# Nanobody design against cysteine-rich CPCC

Target, cysteine-rich CPCC from Paenibacillaceae: MKCGCQNPTTDLKLEADFLTDPIWCTICGYNLDPEDLSISPELLEIIEDWVSRYGEWIDIDTDTLVDRGIELEDEHNKEGIKIYEKLKIELGFKYELIYSPSVSARSYTNK

Starting nanobody (VHH): QVQLQESGGGLVQAGGSLRLSCAASGNTSSDDDNGWYRQAPGKEREFVAGIAADKEWSADSVKGRFTISRDNAKNTVYLQMNSLKPEDTAVYYCAAEDEETDPLYWGQGTQVTVSS

The site centred on target Lys88 to Glu96, where a helix ends and leads into a strand, together with nearby Thr10 and Asp11. The starting binder met it with all three CDRs and with framework Tyr37, Phe47 and Lys63. Numbering is sequential along each chain, not by an antibody scheme. All structures and effects on binding here were computed predictions, not measurements.

## Trial 1

D33S and W57Y changed binder Asp33, which rested against target Phe93 and Lys94, and Trp57, which lay along target Thr10 and Lys94 to Glu96 and hydrogen-bonded to the Gly92 and Tyr95 backbone. As a result, predicted affinity fell sharply. No reliable pose emerged, perhaps because tyrosine could not reproduce the indole's reach.

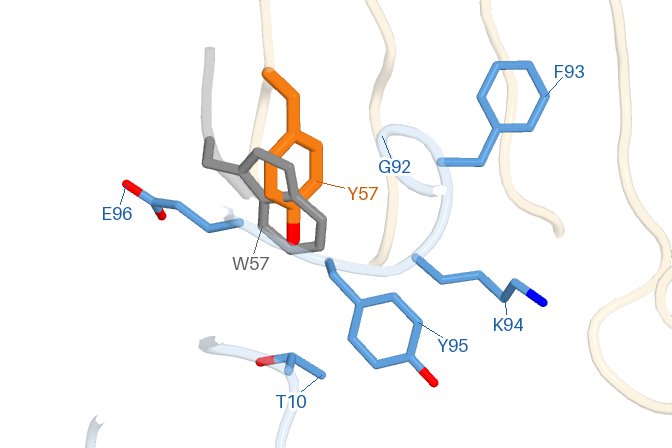
W57Y near target Gly92 to Glu96, with the old side chain gray, the new one orange and target residues blue. Throughout, dashed lines are the polar contacts of just the one model drawn; a bond that most other predictions lack is treated as absent in the text.

## Trial 2

D33V, G50A and L104Y altered binder residues around target Phe93: Asp33 and Leu104 leaned on it, while Gly50 grazed it. The variant's predicted affinity was far lower than the running best's. It had no dependable placement, possibly because added bulk crowded the ring.

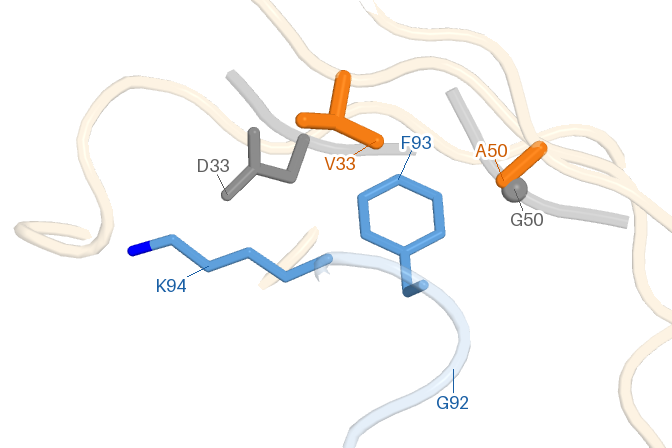
D33V and G50A near target Gly92, Phe93 and Lys94.

## Trial 3

G35Q, E97Y and D102L replaced binder Gly35, which skimmed target Phe93; Glu97, which touched that ring and salt-bridged target Lys94; and Asp102, hydrogen-bonded to target Ser38. Relative to the running best, the variant was predicted to bind far worse. Its pose was uncertain, and losing the charge pair may have contributed.

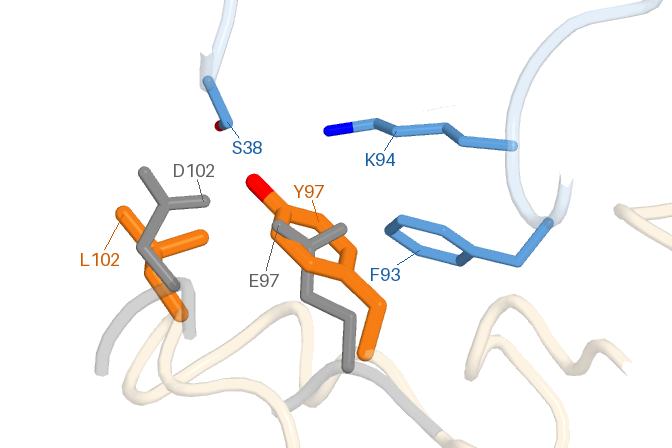
E97Y and D102L laid onto the earlier pose, near target Ser38, Phe93 and Lys94.

## Trial 4

G50A and L104D changed neighbours of target Phe93, while K55Q replaced a lysine paired with target Asp11. Computed affinity dropped steeply as a result. No clear complex formed, plausibly reflecting the missing salt bridge or a carboxylate beside a hydrophobic ring.

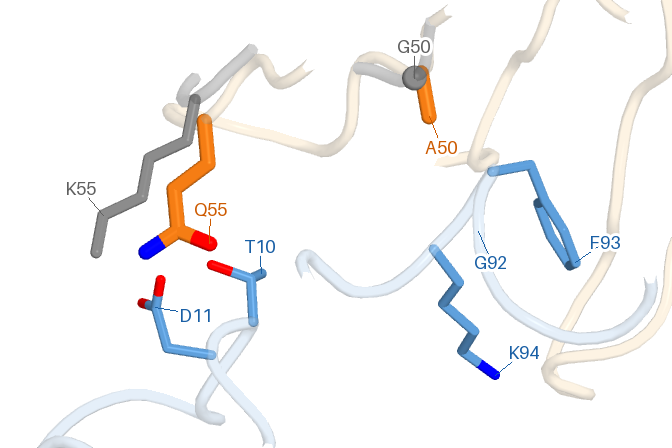
K55Q and G50A on the earlier pose, near target Asp11 and Phe93.

## Trial 5

A52P and K55R changed CDR2, where Ala52 only brushed target Thr10, Phe93 and Lys94, and Lys55 paired with target Asp11. Predicted affinity was higher than the running best's, and both changes were carried forward.

Binder Pro52 fitted against target Thr10 and Lys94 to Glu96. Arg55 bridged target Asp11 and Glu96, while binder Lys63 lost its bridge to Glu96. Binder Trp57 traded target Lys94 for Lys88 and Leu97. Closer packing, arginine's broad charged group, or both probably helped.

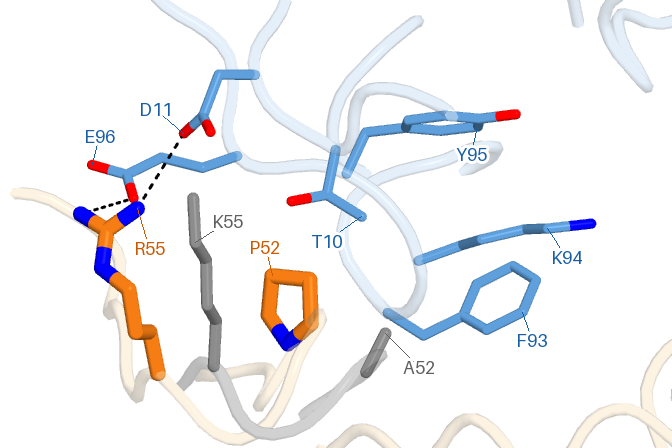
A52P and K55R near target Thr10, Asp11 and Phe93 to Glu96.

## Trial 6

T28I, D32G and N34S altered CDR1, where Thr28 and Asp32 had no lasting target contact and Asn34 grazed target Phe93. Relative to the running best, the variant was predicted to bind better, and all three changes were kept. No contacts were gained, and binder Ala53 eased off target Thr10, so the contacts did not explain the improvement.

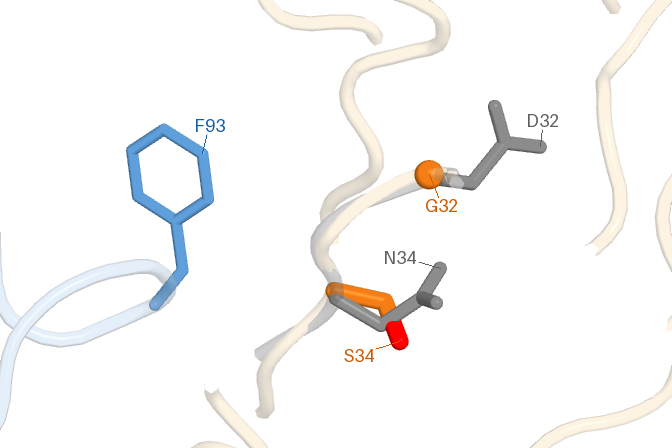
N34S and D32G with target Phe93.

## Trial 7

P52G, P103E and L104T replaced binder Pro52, seated against target Thr10, Lys94 and Tyr95; Pro103, which had no regular partner; and Leu104, against target Phe93. As a result, modelled affinity decreased greatly. The pose was unresolved, and glycine may have left CDR2 too flexible.

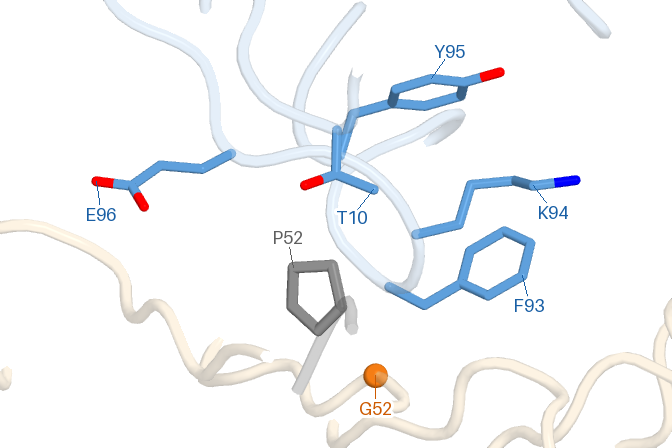
P52G on the earlier pose, near target Thr10, Lys94 and Tyr95.

## Trial 8

G35A and E100N changed binder residues with little or no contact, while W57Y replaced the tryptophan bonded to the backbone of target Gly92 and Tyr95. Predicted affinity was far below the running best's. No convincing pose appeared, echoing trial 1 and suggesting that the indole mattered, although neither trial isolated it.

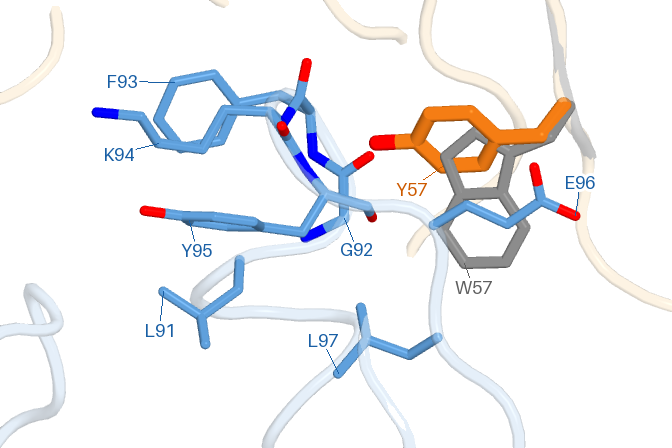
W57Y on the earlier pose, along target Leu91 to Leu97.

## Trial 9

S34G and G50F changed residues skimming target Phe93, and E97Y replaced the acidic partner of target Lys94. Relative to the running best, much weaker binding was predicted. The binder could not be placed reliably, perhaps because the new rings lacked room or the salt bridge was gone.

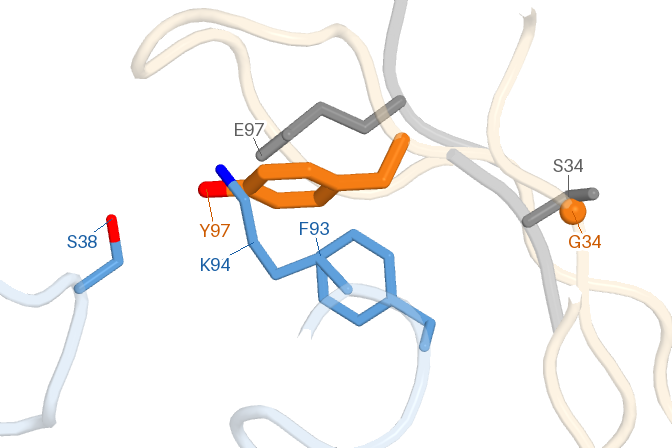
E97Y and S34G on the earlier pose, near target Ser38, Phe93 and Lys94.

## Trial 10

D33P and P52K replaced binder Asp33, against target Phe93 and Lys94, and Pro52, against target Thr10, Lys94 and Tyr95. As a result, predicted affinity decreased.

Pro33 kept the aspartate's contacts, but Lys52 scarcely reached target Thr10. Binder Tyr37 and Phe47 gained contact with target Phe93, while Trp57 lost packing against target Lys88, Gly92 and Leu97. The looser CDR2 fit probably outweighed the gains.

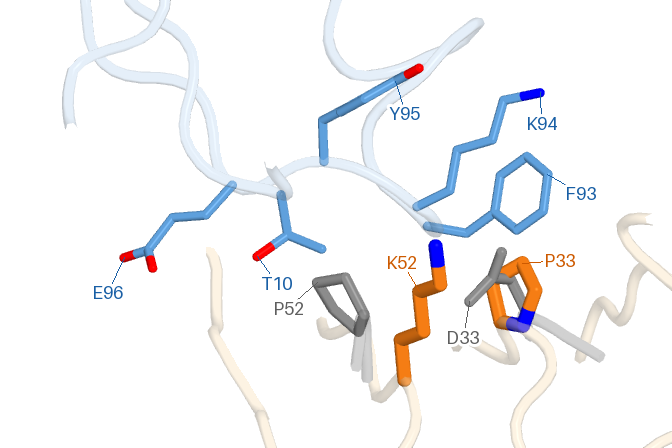
P52K and D33P near target Thr10 and Phe93 to Glu96.

## Trial 11

D33L, I51E and R55H replaced binder Asp33, against target Phe93 and Lys94; Ile51, marginally touching that phenylalanine; and Arg55, paired with target Asp11 and Glu96. Computed affinity was far lower than the running best's. There was no trustworthy pose, and the shorter, mostly neutral histidine probably could not sustain the salt bridges.

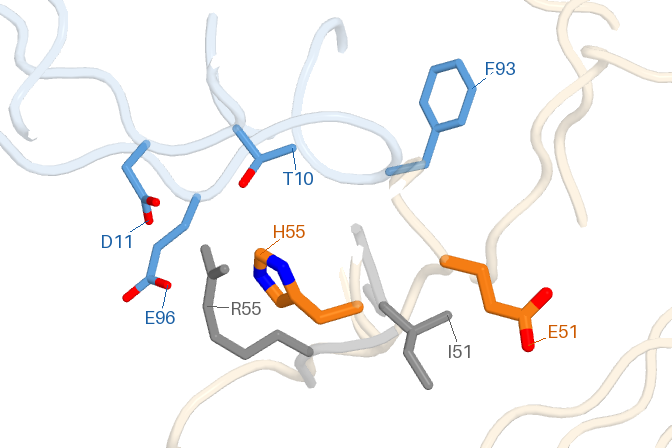
R55H and I51E near target Asp11, Phe93 and Glu96.

## Trial 12

D33F and P52Y put aromatic rings at two binder positions that both touched target Lys94. Relative to the running best, the variant was expected to bind far worse. No settled arrangement emerged, suggesting that one or both rings were too large.

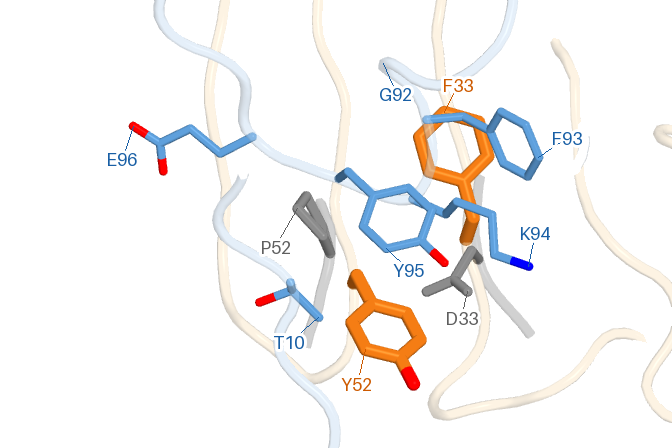
P52Y and D33F on the earlier pose, near target Thr10 and Gly92 to Glu96.

## Trial 13

S34A and G50Y changed residues brushing target Phe93, and E100G one without stable contact. Predicted affinity fell heavily as a result. The placement was uncertain; as with alanine and phenylalanine, binder position 50 may have had no space for a side chain.

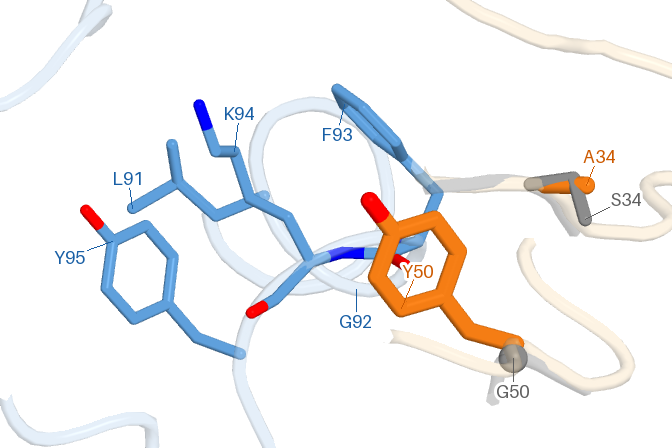
G50Y and S34A on the earlier pose, near target Leu91 to Tyr95.

## Trial 14

P52T, A53G and R55H changed CDR2, where Pro52 met target Thr10, Lys94 and Tyr95, Ala53 grazed that threonine, and Arg55 bridged target Asp11 and Glu96. Modelled affinity was far below the running best's. No reliable complex resulted, possibly because the loop lost both stiffness and charge.

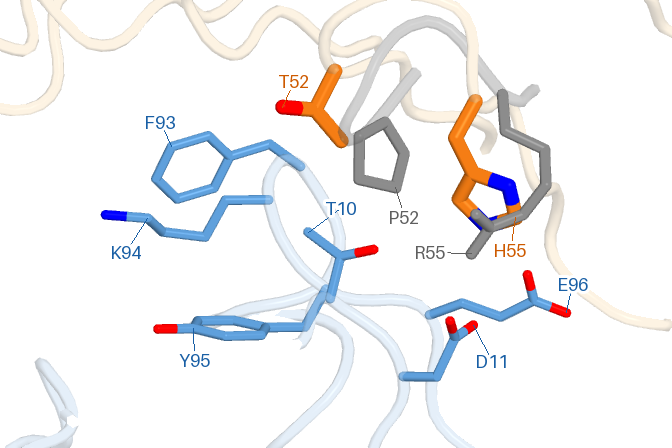
P52T and R55H on the earlier pose, near target Thr10, Asp11 and Glu96.

## Trial 15

D33P, P52H and L104T replaced binder Asp33 and Leu104, both against target Phe93, and Pro52, against target Thr10, Lys94 and Tyr95. Relative to the running best, the variant was predicted to bind better, and all three changes were carried forward.

Pro33 and Thr104 preserved the earlier contacts, while His52 touched target Thr10 and hydrogen-bonded to the Lys94 backbone. Binder Tyr37, Phe47 and Trp57 shifted contacts as in trial 10, which shared D33P. The different outcome therefore pointed to histidine's backbone bond, Thr104, or both.

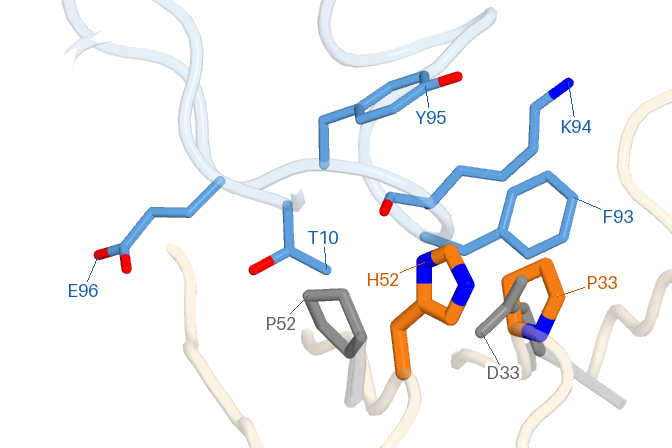
P52H and D33P near target Thr10, Phe93 and Lys94.

## Trial 16

W57R, E97Y and T104W replaced binder residues surrounding target Phe93. Trp57 also bonded to the target backbone, and Glu97 paired with target Lys94. As a result of these changes, predicted affinity dropped sharply. The pose was undefined, probably because the pocket around the ring was disrupted.

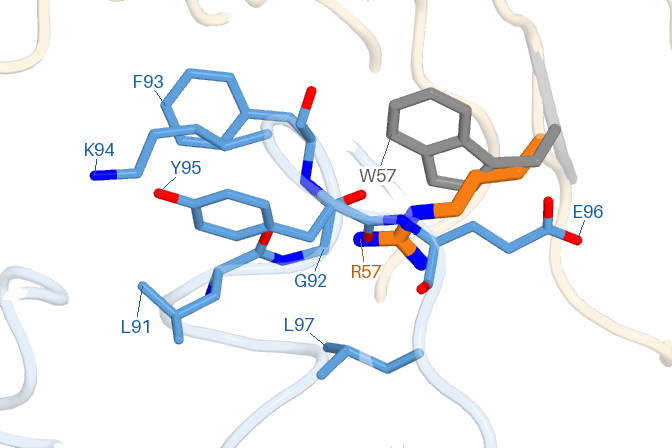
W57R on the earlier pose, along target Leu91 to Leu97.

## Trial 17

G35S and E100G changed binder residues with little or no contact, while R55M replaced the arginine bonded to target Thr10, Asp11 and Glu96. Predicted affinity was far lower than the running best's. No dependable pose was found, plausibly because methionine offers length without charge.

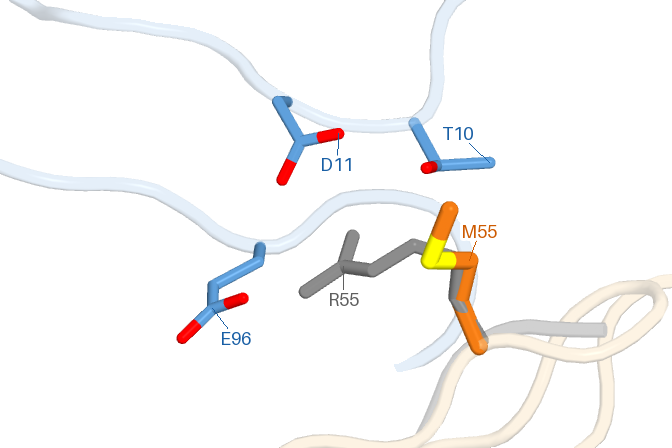
R55M on the earlier pose, near target Thr10, Asp11 and Glu96.

## Trial 18

P33V and I51V replaced binder Pro33, against target Phe93 and Lys94, and Ile51, which just reached that phenylalanine. Relative to the running best, the variant was predicted to bind far worse. Both valines kept those contacts, and only the packing of binder Trp57 against target Phe93 was lost. That hardly explained so large a drop, though proline's rigidity may have mattered.

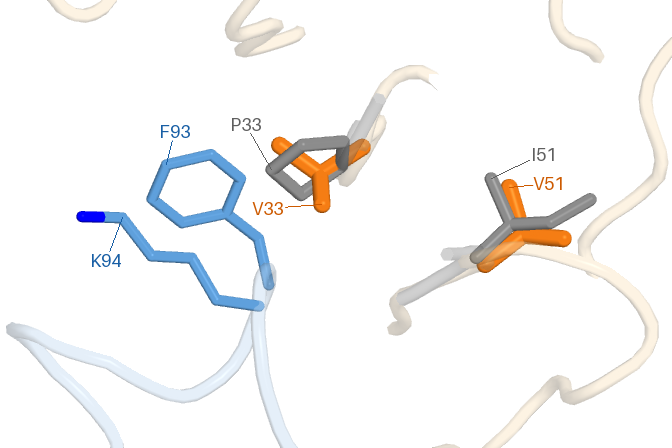
P33V and I51V near target Phe93 and Lys94.

## Final design

The overall best came from trial 15 and carried T28I, D32G, D33P, N34S, A52H, K55R and L104T relative to the start. It was predicted to bind far better than the starting design, with moderate confidence in the modelled interface.

Final sequence: QVQLQESGGGLVQAGGSLRLSCAASGNISSDGPSGWYRQAPGKEREFVAGIHADREWSADSVKGRFTISRDNAKNTVYLQMNSLKPEDTAVYYCAAEDEETDPTYWGQGTQVTVSS

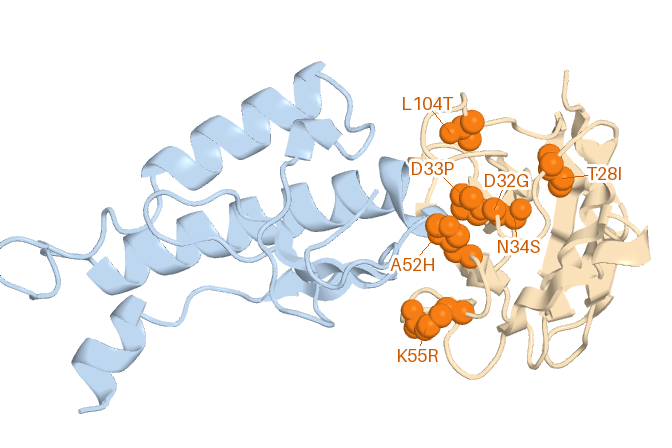
The final complex, with the target pale blue, the binder pale orange and side chains differing from the start as orange spheres.

## What this target wants

The predictions favored enclosing target Phe93 with binder Pro33, Tyr37, Phe47, Trp57, Glu97 and a compact Thr104. They also favored hydrogen bonds to the target's exposed backbone, supplied by the rings of Tyr37, His52 and Trp57. Complementary charges completed the site: binder Arg55 against target Asp11 and Glu96, and binder Glu97 against target Lys94.

They disfavored variants that enlarged binder Gly35 or Gly50, replaced Trp57, removed the charge at 55 or 97, or put large aromatics at 33, 52 or 104. Changes always came in combination, so these preferences for individual positions remain inferences.